User: How does this nanobody sit on its target, a DUF433 domain-containing protein from the Bacteroidota/Chlorobiota group?

Target: MPNVNFTGFNRIVADPEYCDGQPRIEGTRITVGAILSYLAGGMNVEQIVQAYPKLSSGDVYEAIAFAAAHFRDRYLPLKLTPAAA

Starting nanobody: EVQLVESGGRLVRTGGSLRLSCAASGDTSSILFMGWFRQAPGKEREVVAEIDVGAGETWHADFVKGRFTISRDNAKNTVYLQMNSLKPEDTAVYYCAADTNGGLPDDYDHWGQGTQVTVSS

Here is the predicted structure of the unmutated complex.
């Protein structure tokens, strides 16, 4: 099944057949939303990468950056297109 | 080592409800995801529902959406499958599975023995 990459976020993919098409770390079923939930639940980056062996610290920071870009109300979000696979 | 034991499968009528349970034991702290799968005679095993233990996120296959719900009791290391509006097509052996590495859906590394669900017309 084809994955869709996001411009500027090389580790984040989406596939309509996995995790309801939510953005996730490539090669895992761990979604950006899940990573944010681990952090909100009180885990730090070191604890997350220890508990989730397929994640790197870079993956966690990329998930945070992706979420930040998604919520920004600025001209650049209109230029962050999903067509750059 | 992780061990999974399913229970709750039985004969029910079309339109009925049933709740399956899966008790996890052993090194349960290593479990990242749990799921329910099913296999009817002569068919391939298929995913029914999944849960991210750490995030609490759930996913359900399209063919069960609105009818089945996966849930988890953290205190008991137990996941459930609430099955409503059962159809004869839901007849299968239902398996609980656990994933300790966070891989893709076909990469579960621990499986229970299965529990039979039979839905009569």
């Amino acid at each position: 099944m084809p994955n869709v990459n996001f411009t500027g976020f090389n580790r984040i993919v989406a596939d309509p057949e996995y995790c309801d098409g939510q953005p996730r770390i490539e090669g895992t079923r761990i979604t950006v939303g899940a990573i944010l939930s681990y952090l909100a639940g009180g885990m730090n980056v070191e604890q997350i990468v220890q508990a989730y062996p397929k994640l790197s610290s870079g993956d966690v920071y990329e998930a945070i950056a992706f979420a930040a870009a998604h919520f920004r109300d600025r001209y650049l979000p209109l230029k962050l297109t999903p067509a750059a696979a | 080592e992780v061990q999974l034991v399913e229970s709750g499968g039985r004969l029910v009528r079309t339109g009925g409800s049933l709740r399956l349970s899966c008790a996890a034991s052993g090194d349960t702290s290593s479990i990242l995801f749990m799921g329910w799968f099913r296999q009817a005679p002569g068919k391939e095993r298929e995913v029914v529902a999944e849960i991210d233990v750490g995030a609490g996120e759930t996913w359900h296959a399209d063919f069960v959406k609105g009818r089945f719900t996966i849930s988890r009791d953290n205190a008991k290391n137990t996941v459930y499958l609430q099955m409503n509006s059962l159809k004869p097509e839901d007849t299968a052996v239902y398996y609980c599975a656990a994933d300790t590495n966070g891989g893709l859906p076909d990469d579960y590394d621990h499986w229970g023995q299965g529990t039979q669900v039979t839905v009569s017309s």

Reply: It gathers around target R29, with each chain numbered sequentially. Binder E50 and D99 form salt bridges to that arginine, F33 and Y108 lie against it, and the CDR3 backbone from G102 to L104 hydrogen-bonds to it. In CDR2, D52, A55 and E57 cover target T31, A34 and Y38, while W59 meets target C19 and D20. All structures and outcomes here are computational estimates, and none is measured.

User: Call the best design so far the template. Does F33H/W59G make it a better binder?

Reply: No, a far worse one is predicted. In the template, F33 rests against target R29 and I30, and W59 against target C19 and D20. This candidate has no reliable placement, plausibly because both substitutions remove nonpolar surface.

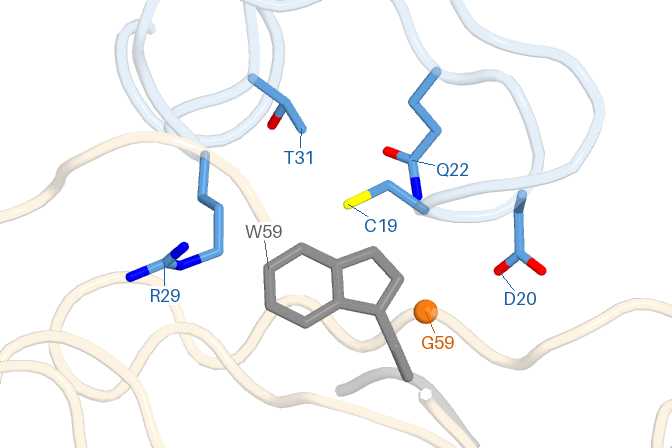
W59G beside target C19 and D20, with the old side chain gray, the new one orange and target residues blue. The close-ups each come from a single predicted structure, whose polar contacts are dashed; the text counts only contacts that most of the models share.

User: If we make L32K/E50G, do we lose affinity?

Reply: Yes, predicted affinity falls. K32 keeps leucine's contact with target Y52 and adds target A51, but G50 gives up the salt bridge to target R29, and binder L104 leaves target T28. The missing charge pair is a likely cause, though it isn't isolated.

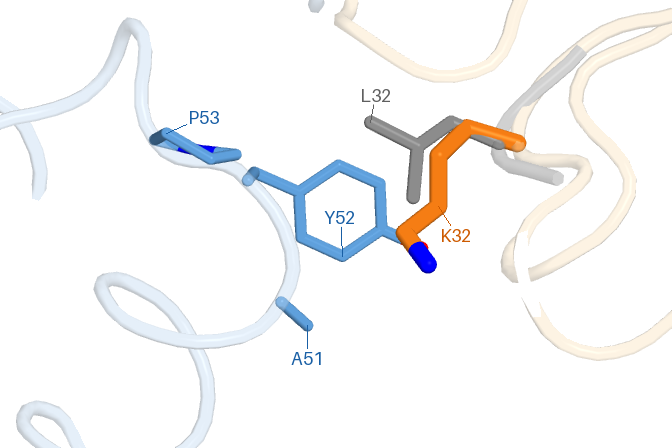
L32K near target A51, Y52 and P53.

User: Tell me what F33N does to affinity.

Reply: It lowers predicted affinity sharply, leaving no trustworthy pose. A small polar amide probably cannot replace the phenyl ring against target I30 and the aliphatic stem of R29.

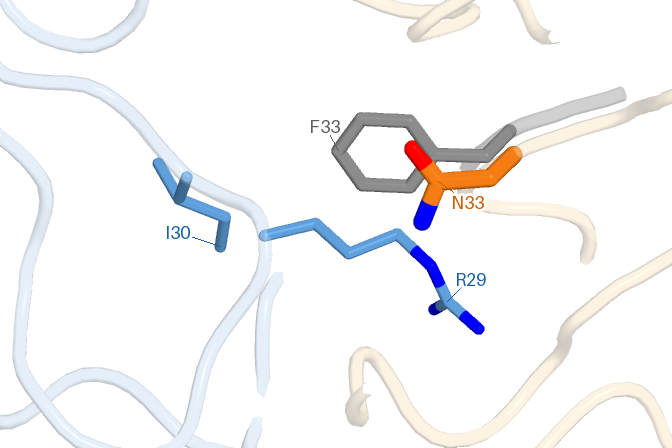
F33N beside target R29 and I30.

User: Does G54R/A55S undermine what the template does well?

Reply: Yes, modelled binding weakens. Where G54 only grazes the target, R54 reaches target Y38 and M43 and hydrogen-bonds to Y52. However, S55 loses alanine's contact with target Y38, binder G102 and G103 lose their hydrogen bonds to target R29, and binder L104 leaves target G27. Those losses seem to outweigh the gains.

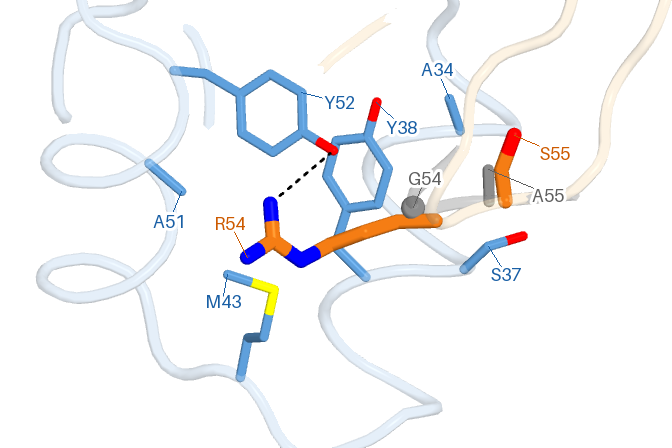
G54R/A55S among target A34, Y38, M43 and Y52.

User: Does L32W/F33D disrupt association with the target?

Reply: Yes, severely, in the prediction, and no dependable pose emerges. Tryptophan adds bulk where leucine meets target Y52, and aspartate removes the ring beside target R29 and I30. An opposite charge near the arginine apparently cannot compensate.

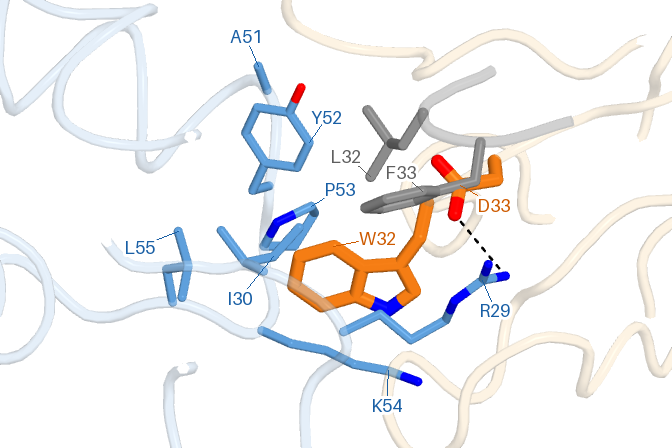
L32W/F33D near target R29, I30 and Y52.

User: Does L32V/D107W make a better binder?

Reply: No, it is expected to be much worse. Valine shortens the side chain touching target Y52, while binder D107 has no steady target contact to lose. The candidate's placement is uncertain, and the contacts don't explain so large a drop.

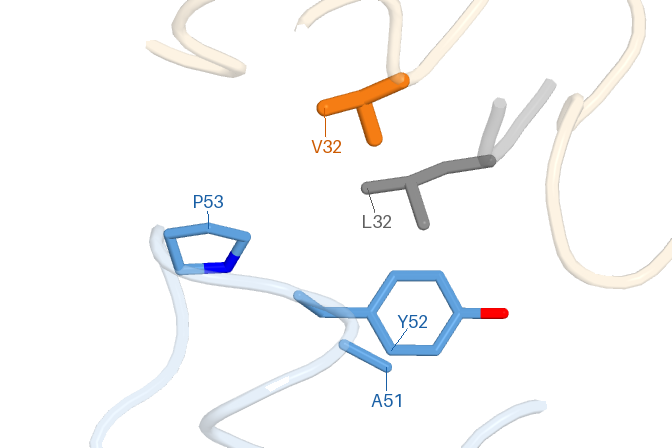
L32V beside target A51, Y52 and P53.

User: If we make W59Y, do we lose affinity?

Reply: Yes, computed affinity falls. Tyrosine keeps target C19 and picks up T31 but loses D20, suggesting that the smaller ring covers this loop less well here.

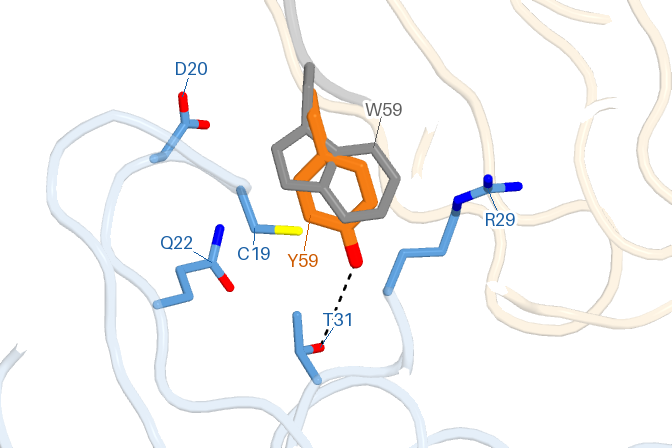
W59Y with target C19, D20 and T31.

User: What does G103T do to affinity?

Reply: It greatly lowers predicted affinity, with no convincing pose. The G103 backbone hydrogen-bonds to target R29, and a branched side chain may crowd that approach or restrict the loop's shape.

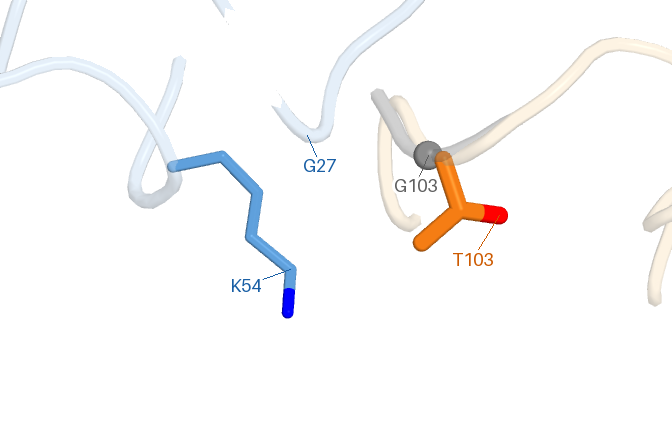
G103T near target G27 and K54.

User: Does W59V/N101W undermine the template?

Reply: Yes, predicted binding is weaker. V59 retains target C19 but not D20, and W101 trades asparagine's contact with target K54 for P53. Reduced coverage at binder position 59 may matter, but either substitution could be responsible.

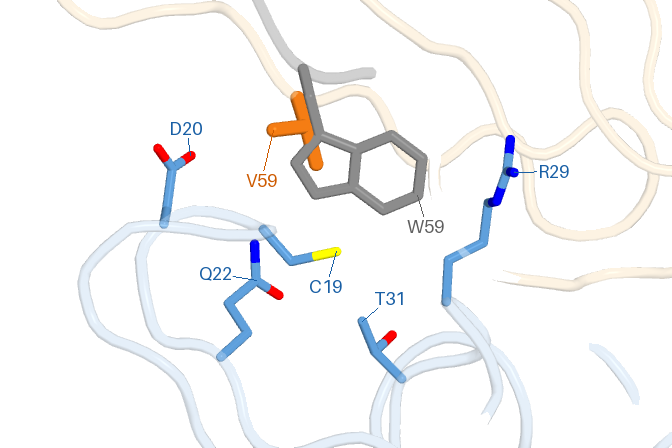
W59V beside target C19 and D20.

User: Does L32P/G54I disrupt association?

Reply: Yes, modelled association suffers badly, and the pose is unresolved. Proline replaces the leucine touching target Y52, and isoleucine replaces the glycine skimming target Y38 and Y52. Both restrict the backbone, which might distort their loops.

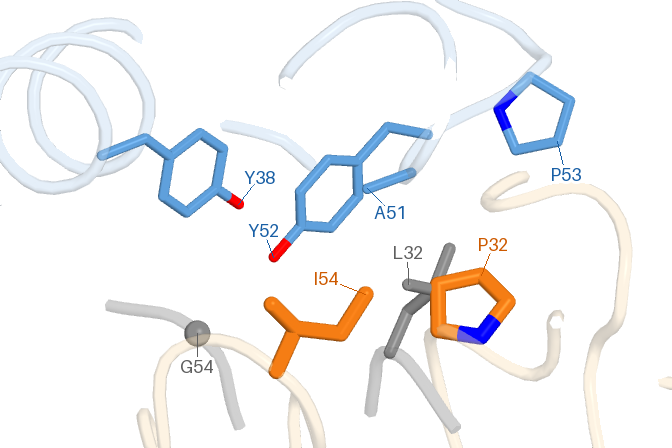
L32P/G54I near target Y38 and Y52.

User: Is E50D/G54F a better binder?

Reply: No, a worse one, by prediction. F54 gains contact with target Y38, G41 and M43, and D50 keeps the salt bridge to target R29. Yet binder L104 loses target G27 and its backbone hydrogen bond to R29. Perhaps the shorter acid or the added ring shifts the fit.

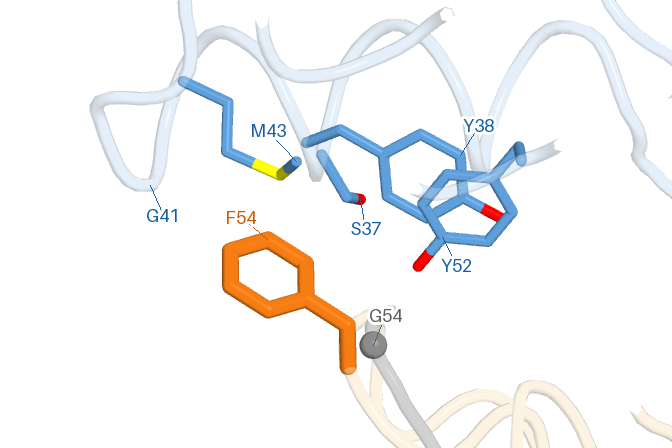
G54F among target Y38, G41 and M43.

User: Would A55H/T100W cost us affinity?

Reply: Yes, a large loss is predicted, with no reliable placement. Binder A55 fits against target A34 and Y38, and binder T100 just brushes target P53. Either larger replacement may lack room.

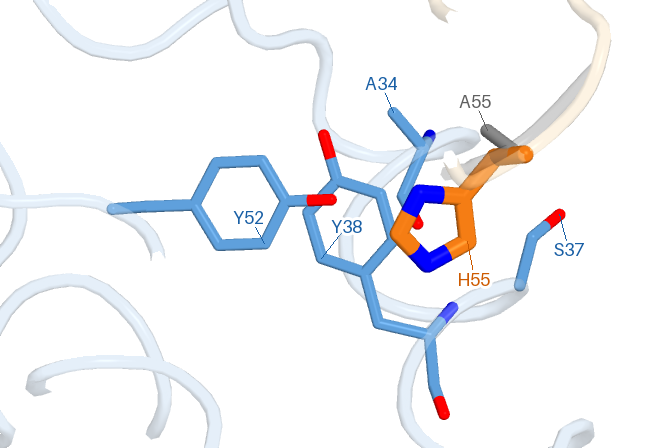
A55H laid onto the template's pose, near target A34 and Y38.

User: Tell me what D52W/G103A does to affinity.

Reply: Expected affinity drops steeply, and no credible pose remains. Tryptophan removes the carboxylate that hydrogen-bonds to target Y38, while alanine adds a methyl where the binder backbone meets target R29. Either could upset the fit.

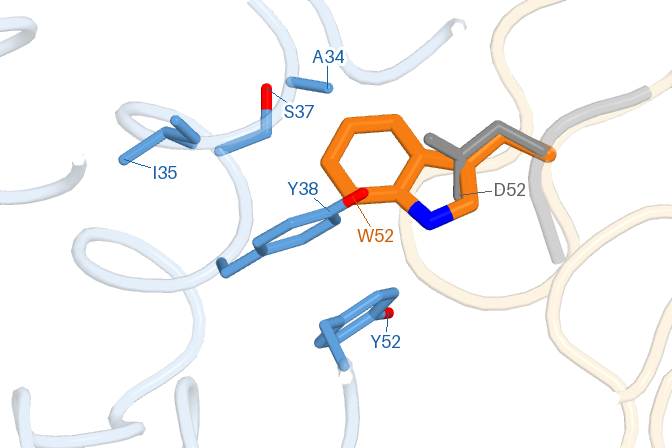
D52W laid onto the template's pose, near target A34, Y38 and Y52.

User: Does L32W/G54V undermine the existing fit?

Reply: Yes, predicted binding is far poorer, and the placement is doubtful. Both substitutions enlarge residues bordering target Y52, so crowding is possible. Every replacement of binder L32 so far fares worse, though always alongside another substitution.

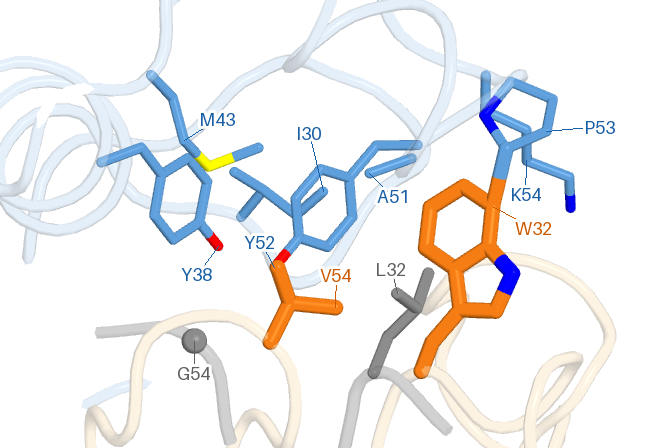
L32W/G54V around target Y38, M43 and Y52.

User: Does G54R/P105Y disrupt association?

Reply: No, predicted association improves, and this candidate becomes the template. R54 again extends to target Y38 and M43 and hydrogen-bonds to Y52. Y105 keeps proline's contact with target Y18 and adds R29, whose charged group suits an aromatic neighbour.

Binder E50 now nestles against target R29, binder G103 gains a backbone hydrogen bond to it, and binder D99 lies less closely against it. Binder D107 also forms a salt bridge with target K54. Since G54R fares worse when paired with A55S, the accompanying substitution appears to matter.

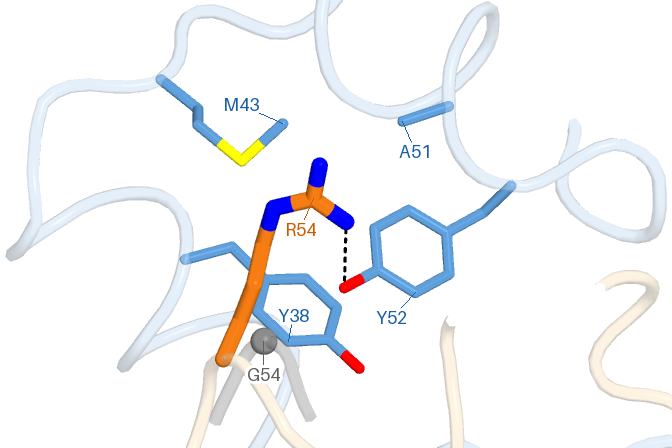
G54R with target Y38, M43 and Y52.

User: Does D52M/N101L make this template a better binder?

Reply: No, a far worse one is predicted. M52 touches target A34 and Y38 but loses aspartate's hydrogen bond to Y38, while L101 firms up a faint contact with target K54. Binder R54 also loses target Y52, and binder A55 loses target A34. Nonpolar contact seems a poor exchange for that CDR2 network.

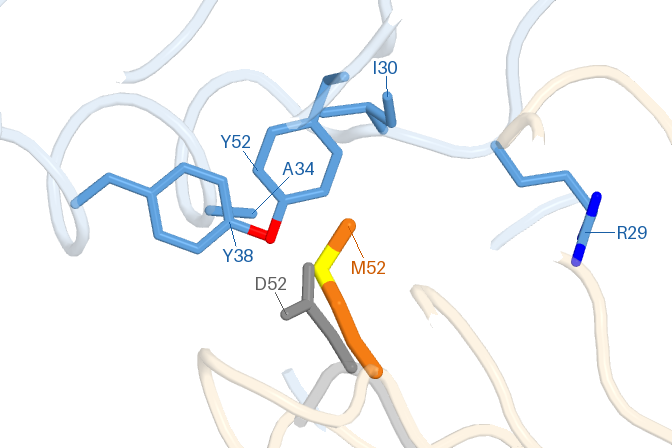
D52M near target A34, Y38 and Y52.

User: If we make W59Y on this template, do we lose affinity?

Reply: No, we gain predicted affinity, and Y59 joins the template. This time tyrosine keeps both target C19 and D20 while adding T31. Binder Y105 gains a hydrogen bond to the target E17 backbone, although binder L104 loses its bond to target R29. The reversal suggests that G54R/P105Y changes how the smaller ring is seated.

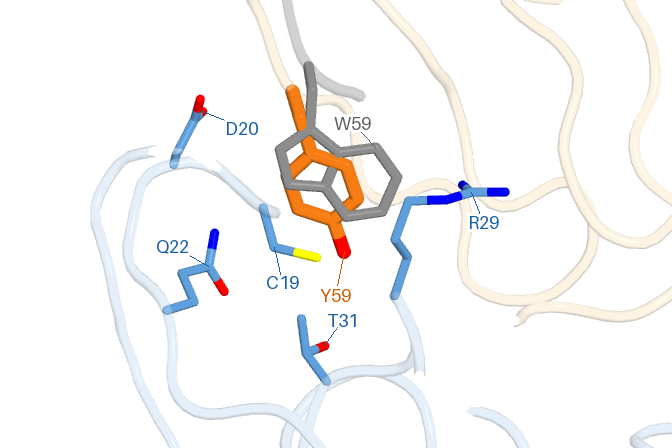
W59Y beside target C19, D20 and T31.

User: What does T100L/N101R do to affinity?

Reply: It raises computed affinity, so both substitutions enter the template. L100, like threonine, only brushes target P53. R101 settles against that proline, where asparagine makes only glancing contact, and binder Y108 gains a hydrogen bond to target R29. Arginine's longer reach may help, but neither substitution is tested alone.

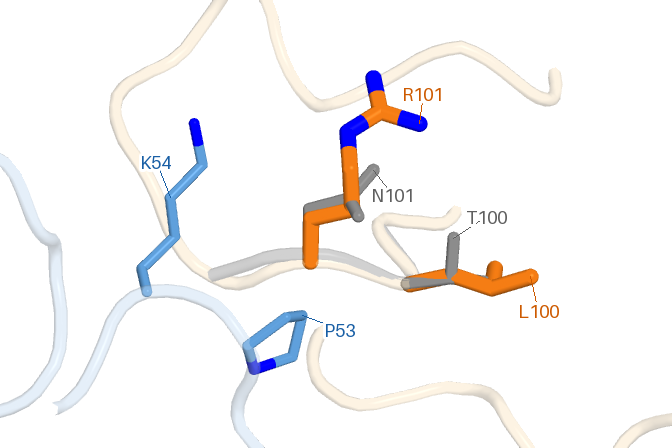
T100L/N101R near target P53 and K54.

User: Does D99P/Y105N undermine what the template does well?

Reply: Yes, modelled binding is much weaker, with no dependable pose. Proline removes a salt bridge to target R29. Asparagine replaces the tyrosine that lies against target Y18 and R29 and hydrogen-bonds to E17. Both probably erode the arginine's enclosure.

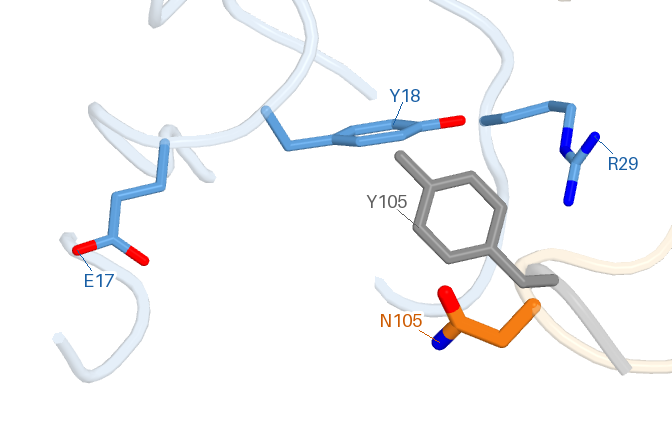
Y105N beside target E17, Y18 and R29.

User: Which design is best overall?

Reply: The one carrying G54R/W59Y/T100L/N101R/P105Y, which has a confidently modelled interface and is predicted to bind far better than the start.

Its sequence: EVQLVESGGRLVRTGGSLRLSCAASGDTSSILFMGWFRQAPGKEREVVAEIDVRAGETYHADFVKGRFTISRDNAKNTVYLQMNSLKPEDTAVYYCAADLRGGLYDDYDHWGQGTQVTVSS

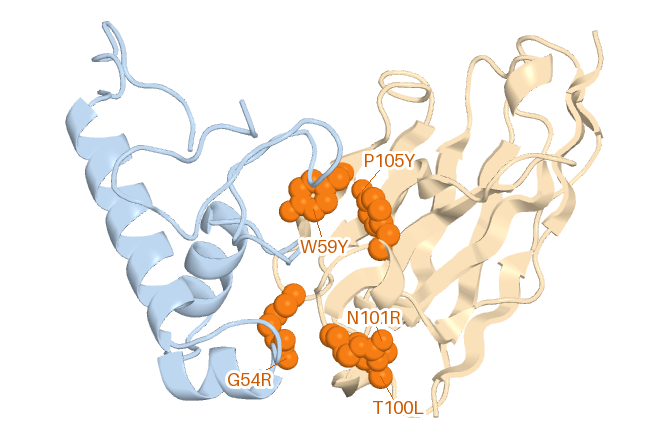
The whole final complex, with the target pale blue, the binder pale orange and side chains that differ from the start as orange spheres.

User: What does this target want from a binder?

Reply: The predictions favor enclosing target R29 with acids at binder positions 50 and 99, aromatic rings at 33, 105 and 108, and glycines at 102 and 103 that let the backbone approach closely.

Across target T31, A34, Y38 and Y52, they favor hydrogen bonds from binder D52, R54 and E57, with a small A55 and leucine at 32. Target C19 and D20 suit an aromatic at binder position 59, with tyrosine preferred once G54R/P105Y is present. At the edges, binder K65 and D107 pair with target D20 and K54, and binder R101 rests against target P53.

They disfavor a small polar residue at binder position 33 and a side chain at 103. Paired substitutions also argue, less directly, against replacing binder L32, enlarging A55, or removing the acids at 50, 52 and 99. Above all, they suggest avoiding new contacts that come at the expense of the network around target R29.